# Refining a nanobody against a Roadblock/LAMTOR2 domain protein

The target is a Roadblock/LAMTOR2 domain-containing protein, possibly just one domain of it, and the binder is a 116-residue nanobody.

Target sequence: MPGIDECLLEAMRLPGARGAALVDWTSGLALGSVGEFPGGDAEAAATEAAELARLAAEQRAFAPEHPNSPESPGSSAADDGHSVEDLIISNRDSYHLLRFVRTDFDSSVFLHVWLGRRDGNLALARIRLEEMAGKLVLG

Starting nanobody: QVQLQESGGGLVQPGGSLRLSCAASGDISSIDMEGWYRQSPGKQRELVATIFSDGRIAHVYSVKGRFTISRENAKNAWYLQMNSLKPEDTGVYYCHALFEDDTESWGQGTQVTVSS

Computed backbone of the complex, before any changes:
């Protein structure tokens, strides 16, 4: 498998990146972390981000297609149990991006990146995180 | 071609300190990040720390508080200060440079042995 550290270092190449982690929301544990997170406690940050990721993945309000919608017969949504691709939290001075990673197994992981708002580029970060998540799935 | 040469490895007691140096020669104008990796016996090479061209520093948390990466631009060198060394830190340490065009340079490695 490509190293988790290599993926996180690539995330840190994003303009304005302050920290990056790969988190399993079923355990709330970071599988790897690089850089900084608010409060200086990567374990606490991972636990809190995992709760948000789990809730987003489970909330019906964010589903892109309703199962009984007459306008979407035979939905072609992804088969991974949820359709949320990422979460973006915009703070006054920073962004947090949580990018779900598809796996062939029932593991529930996401890539968390913390960016400075002034130095960061949100559109670029979304594109690059999608690419990075794809590499993890293939490795 | 950029060449990288490590120095400063050796044998040290548990709890001791070492300072690794990486000297770069050649055209370093497009280096995007400089860093250190290590390979312990029987394990894969792993990232230790990186400095980006804009000055941001990233340590893996397993060495946070014990190891510090720094850079001296006037000498085209970067360093790894290793404090509170443990036998688990034993391995070959490599300096690494990644360029803006995504090409890489690696040093040949320097042995660090923490004897218990």
């Amino acid at each position: 498998m490509p190293g988790i550290d290599e993926c996180l270092l690539e995330a840190m190449r994003l303009p304005g990146a302050r920290g990056a982690a790969l988190v399993d929301w079923t355990s709330g544990l970071a599988l790897g972390s690089v850089g900084e997170f608010p409060g200086g406690d990567a374990e606490a940050a991972a636990t809190e981000a995992a709760e948000l990721a789990r809730l987003a993945a489970e909330q019906r309000a964010f589903a892109p297609e309703h199962p009984n919608s007459p306008e979407s017969p035979g939905s072609s949504a992804a088969d991974d149990g949820h359709s949320v691709e990422d979460l973006i939290i915009s703070n006054r001075d920073s962004y947090h991006l949580l990018r779900f990673v598809r796996t062939d197994f029932d593991s529930s992981v996401f890539l968390h990146v913390w960016l400075g708002r002034r130095d960061g580029n949100l559109a670029l970060a979304r594109i690059r995180l999608e690419e990075m998540a794809g590499k993890l799935v293939l490795g | 071609q950029v060449q990288l040469q490590e120095s400063g490895g050796g044998l040290v007691q548990p709890g001791g300190s070492l300072r690794l140096s990486c000297a770069a020669s050649g055209d370093i104008s497009s280096i995007d990040m400089e860093g250190w990796y290590r390979q312990s016996p029987g394990k894969q090479r792993e990232l230790v720390a990186t400095i980006f061209s804009d000055g941001r520093i990233a340590h893996v948390y397993s060495v946070k508080g014990r190891f510090t990466i720094s850079r001296e631009n006037a000498k085209n060198a970067w360093y790894l200060q290793m404090n509170s060394l443990k036998p688990e830190d034993t391995g070959v340490y490599y300096c690494h440079a990644l360029f803006e065009d995504d090409t890489e340079s690696w040093g040949q490695g320097t042995q660090v042995t923490v004897s218990s």

The site combines helical residues (D5, L9, M12, R13, A42, E43), strand residues (S33, V34) and loops (L14, G16, A17, G35, E36, G40, D41). Numbering runs sequentially along each chain, without an antibody scheme. All structures and effects on binding are computed estimates, untested by experiment.

Each candidate carries one or two swaps in the nanobody and is compared with the parent sequence, the best design up to that point.

## 1. R56K

With R56K in CDR2, the modelled interface improves. Arginine hydrogen-bonds to the backbone of target M12, L14 and A17. Lysine keeps the M12 and L14 bonds and also rests against M12, as does binder A58. Its compact charged tip may reach the backbone oxygens while letting the nanobody settle closer around the methionine. This candidate becomes the parent sequence.

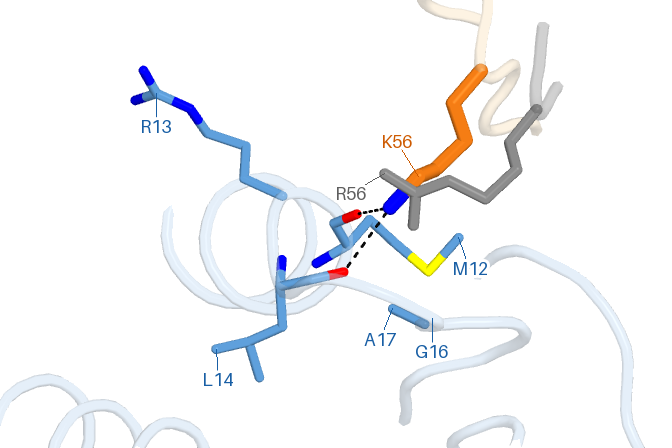
R56K beside target M12, L14 and A17, with the old side chain gray, the new one orange and target residues blue. Throughout, dashed lines are the polar contacts of just the one model drawn; the text goes by what most predictions agree on, which may be fewer bonds.

## 2. D32F/F52Y

D32F/F52Y scores far below the parent sequence, and no reliable binding arrangement emerges. In the parent, CDR1's D32 forms a salt bridge with target R13, while CDR2's F52 lies against M12 and R13. One swap removes the paired charge and the other adds a hydroxyl at a largely nonpolar contact, so either could be responsible.

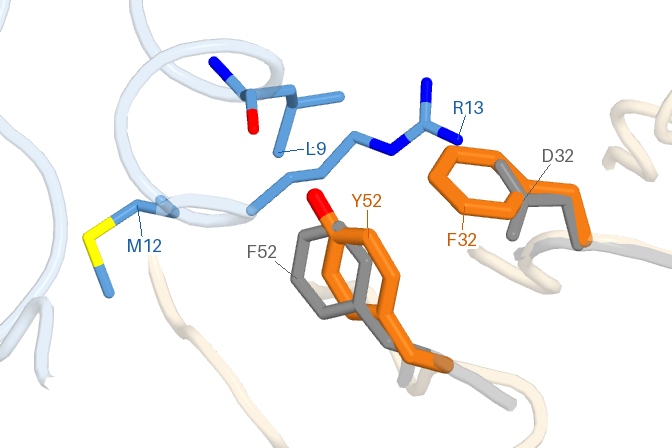
D32F/F52Y overlaid on the parent's pose, near target L9, M12 and R13.

## 3. K56R/A58G

The modelled interface deteriorates with K56R/A58G. Arginine bonds to the backbone of target M12 and A17 but lacks lysine's L14 bond and snug contact with M12. Glycine, without alanine's methyl group, leaves M12 and only grazes V34 and G35. Binder F52 also loses target R13, and binder H59 loses its backbone bond to G35. The result agrees with the earlier preference for lysine, leaving glycine's share uncertain.

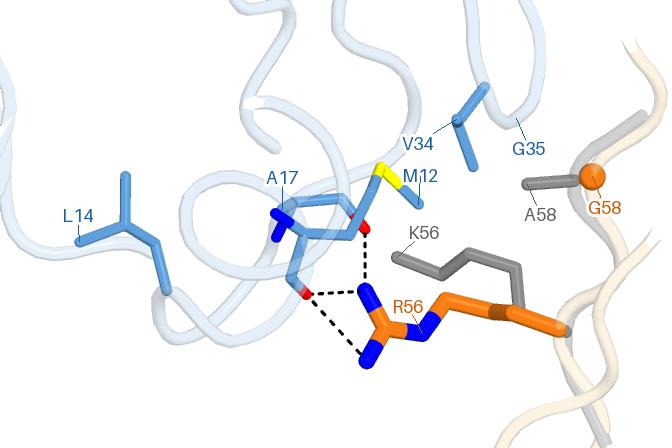
K56R/A58G with the old binder overlaid on the new pose, near target M12, L14, A17, V34 and G35.

## 4. K56L/H59F

K56L/H59F falls far below the parent sequence, with no dependable placement on the target. Leucine cannot donate lysine's hydrogen bonds to target M12 and L14, a plausible cause. H59, also in CDR2, bonds to target G35 through its backbone, which phenylalanine could in principle still do.

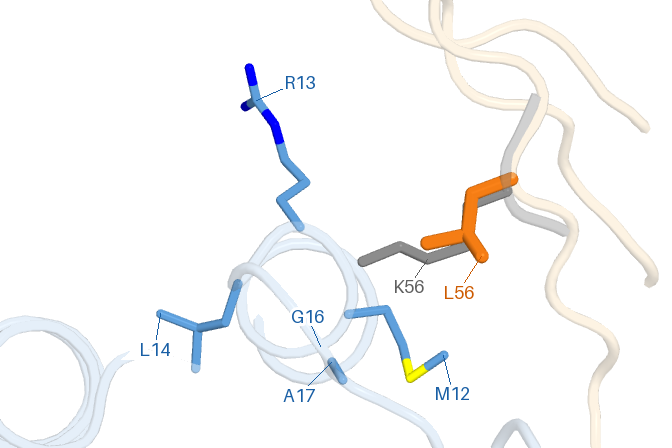
K56L overlaid on the parent's pose, beside target M12, L14 and A17.

## 5. K56N/F99L

Under K56N/F99L, the modelled interface deteriorates sharply and the pose becomes uncertain. Asparagine can donate hydrogen bonds, but it is short and neutral and may not reach the target backbone as lysine does. CDR3's F99 has no consistent target contact in the parent, although an indirect effect on the loop remains possible.

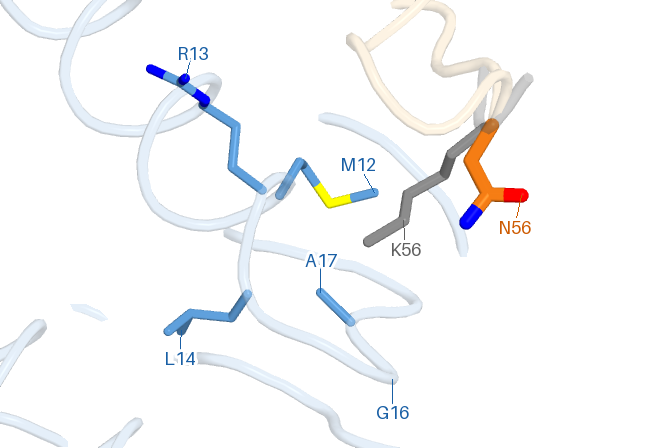
K56N overlaid on the parent's pose, beside target M12, L14 and A17.

## 6. F52I

F52I alone scores far below the parent sequence and leaves the complex poorly defined. Phenylalanine's flat ring covers target M12 and R13. Isoleucine is also hydrophobic, but shorter and branched near the backbone, so shape and reach appear to matter here.

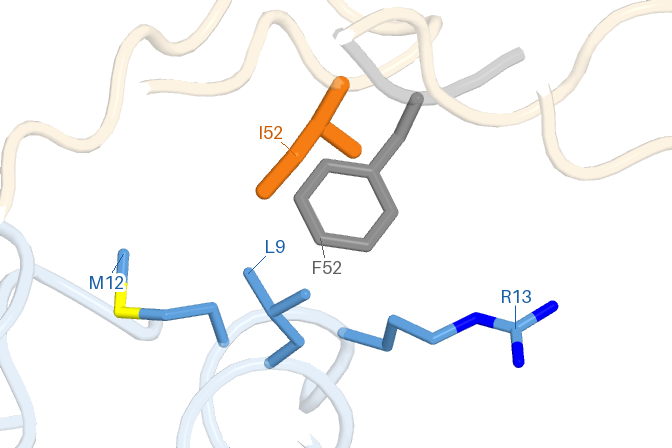
F52I near target L9, M12 and R13.

## 7. F52D/H59F

The modelled interface deteriorates severely with F52D/H59F, and no trustworthy pose remains. Aspartate might seem a partner for target R13, but it replaces the ring covering M12 with a small charged group that is costly to bury. Any effect of H59F, beside target G35, cannot be separated from this.

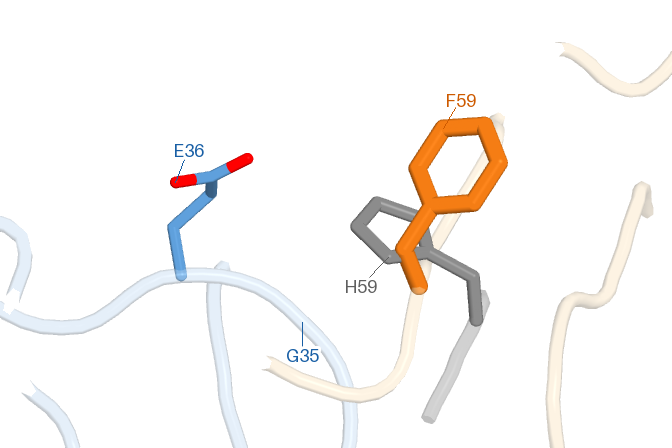
H59F beside target G35 and E36.

## 8. K56V/H59F

K56V/H59F also lands far below the parent sequence, without a settled binding mode. Valine has neither the length nor the donor group for lysine's bonds to target M12 and L14. Since H59F has so far always accompanied a change at 52 or 56, its own effect is unknown.

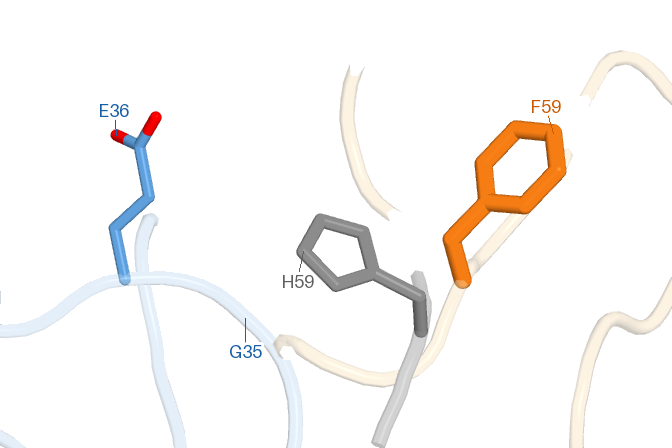
H59F, from K56V/H59F, next to target G35 and E36.

## 9. T50E/K56F

For T50E/K56F, the modelled interface deteriorates greatly and the nanobody cannot be placed with confidence. CDR2's T50 sits against target L9, where glutamate would press a charge onto a hydrophobic side chain. Phenylalanine at 56 gives up the bonds to the target backbone. Both are plausible liabilities.

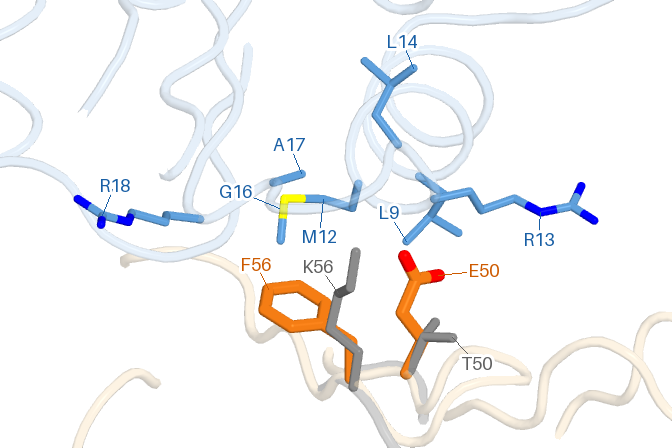
T50E/K56F overlaid on the parent's pose, near target L9, M12, L14 and A17.

## 10. F52I/I57V

F52I/I57V scores far below the parent sequence, again with an unreliable pose. Binder I57 only brushes target M12, and shortening it to valine does not compensate for losing the neighbouring ring. F52I by itself already produces a drop of this kind.

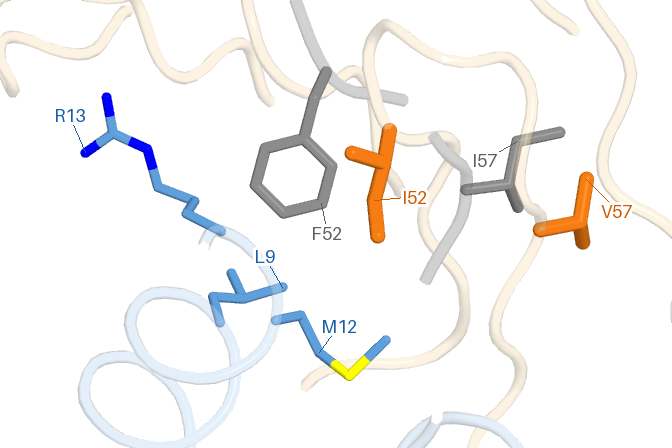
F52I/I57V near target L9, M12 and R13.

## 11. F52M/H59W

With F52M/H59W the modelled interface deteriorates, though a defined pose survives. Methionine keeps the contact with target M12 but loses R13. Tryptophan leans on target E36, and position 59 no longer bonds to G35. A long, flexible side chain may partly replace the ring at 52, but the two swaps cannot be weighed separately.

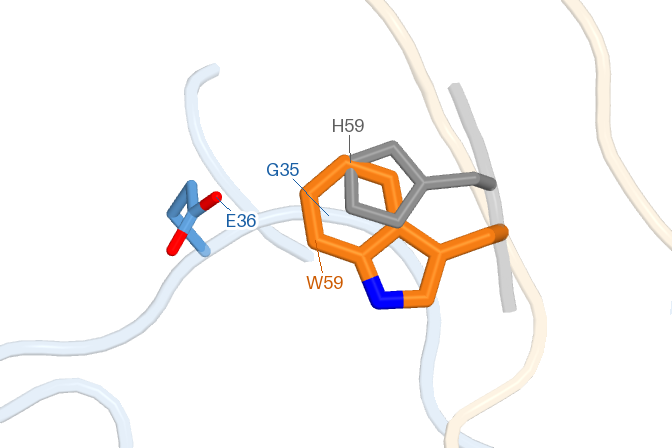
H59W beside target G35 and E36.

## 12. D32Y

D32Y puts the candidate far below the parent sequence, with no convincing pose. This single swap removes the salt bridge to target R13 and adds a bulky ring. Together with the D32F candidate, it suggests that a small acid suits this position much better than an aromatic residue.

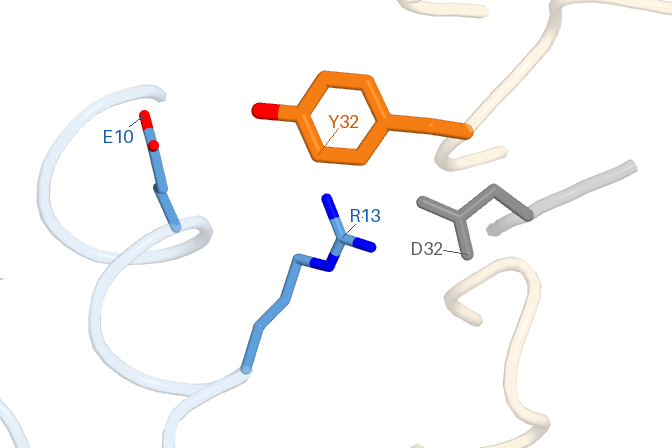
D32Y near target E10 and R13.

## 13. F52Y/A58Y

The modelled interface deteriorates markedly with F52Y/A58Y, leaving the binding geometry unresolved. Both parent residues touch target M12, and the added hydroxyl at 52 or the much larger side chain at 58 could crowd it. F52Y has not been tested alone, so its contribution stays open.

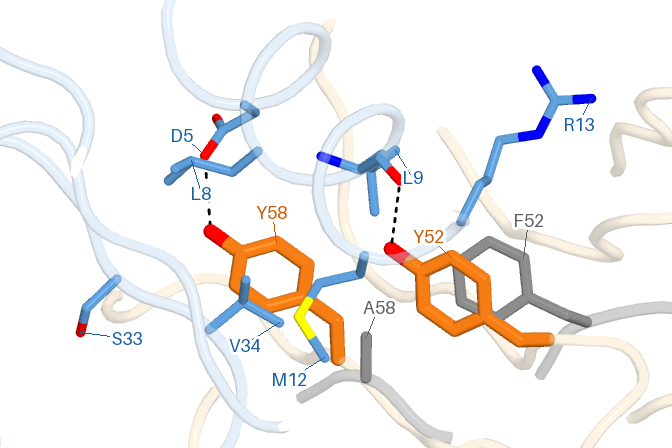
F52Y/A58Y near target L9, M12, R13 and V34.

## 14. H59I/L98I

H59I/L98I scores above the parent sequence and replaces it, keeping K56. Isoleucine at 59 preserves the backbone bond to target G35, and its branched side chain may favor an extended backbone there. In CDR3, L98 has no consistent target contact, whereas I98 lightly touches R13. Binder D102 also moves near the like-charged target E10, normally a drawback. These contacts do not clearly explain the gain or assign it to either swap.

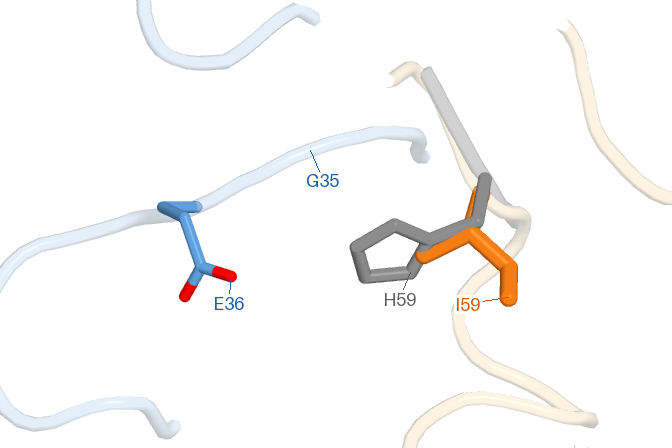
H59I beside target G35 and E36.

## 15. E34A/E100F

The modelled interface improves with E34A/E100F, and both swaps join the parent sequence. Neither position 34 in CDR1 nor 100 in CDR3 steadily contacts the target, before or after. The close approach of binder D102 to target E10 disappears. Removing two negative charges may ease repulsion from this acidic target or shift the loops, but the mechanism and each swap's share are uncertain.

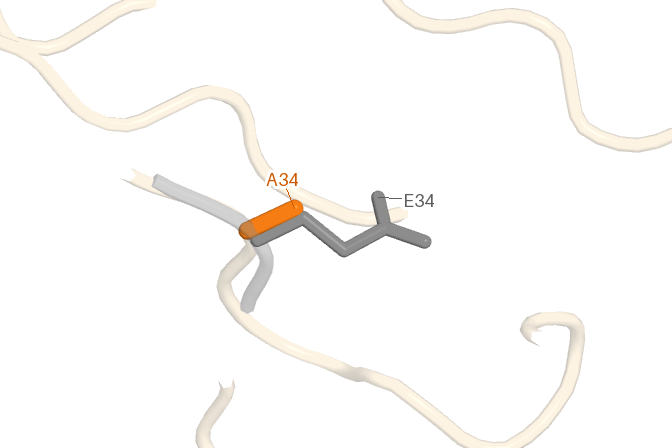
E34A, with no target residue close enough to be drawn.

## 16. T50W/A58F

T50W/A58F scores far below the parent sequence and yields no credible pose. In the parent, T50 meets target L9, and A58 fits against M12 and V34. Two large rings probably overfill spaces that small side chains already occupy, though either might be enough.

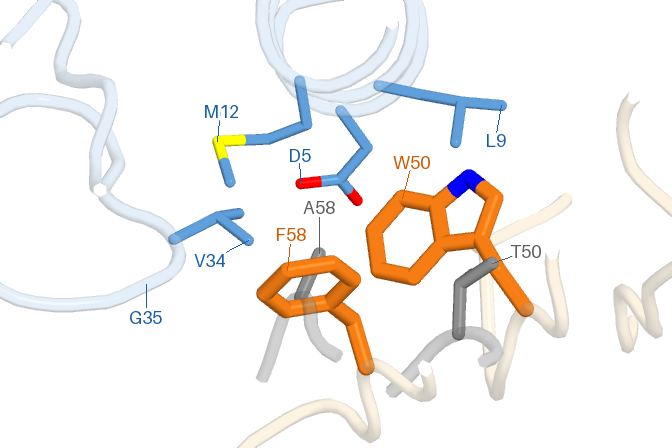
T50W/A58F near target L9, M12 and V34.

## What this target wants from a binder

The best design is candidate 15, carrying E34A/R56K/H59I/L98I/E100F. It scores far above the starting nanobody, and its interface is predicted with confidence.

Final nanobody: QVQLQESGGGLVQPGGSLRLSCAASGDISSIDMAGWYRQSPGKQRELVATIFSDGKIAIVYSVKGRFTISRENAKNAWYLQMNSLKPEDTGVYYCHAIFFDDTESWGQGTQVTVSS

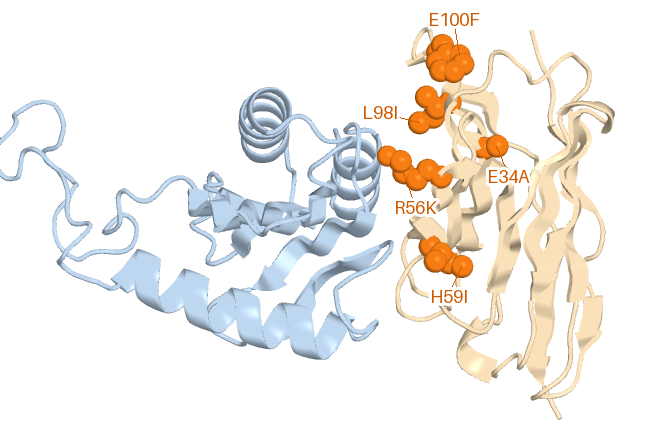
The final complex, with the target pale blue, the binder pale orange and side chains that differ from the start as orange spheres.

The predictions favor close nonpolar contact with target L9, M12 and R13, bordered by polar anchors. Binder F52 supplies a flat ring over M12 and R13, small T50 fits against L9, and A58 meets M12 and V34. Lysine at 56 touches M12 and bonds to the backbone of M12 and L14. Binder D32 and D102 both offer acids to target R13.

Binder I59 bonds backbone to backbone with target G35. Several residues that were never swapped complete the modelled interface: binder M33 touches target L9 and R13, L47 meets D5 and L9, Y61 engages S33, A42 and E43, and K64 bonds to G35 and pairs with E36.

The clearest changes to avoid are isoleucine at 52 and tyrosine at 32, each predicted to be very damaging alone. Paired swaps also argue against neutral residues at 56, charge at 50 or 52, and large rings at 50 or 58. The predictions favor keeping these central contacts while adjusting their surroundings, including shedding acidic side chains that have no partner on the target.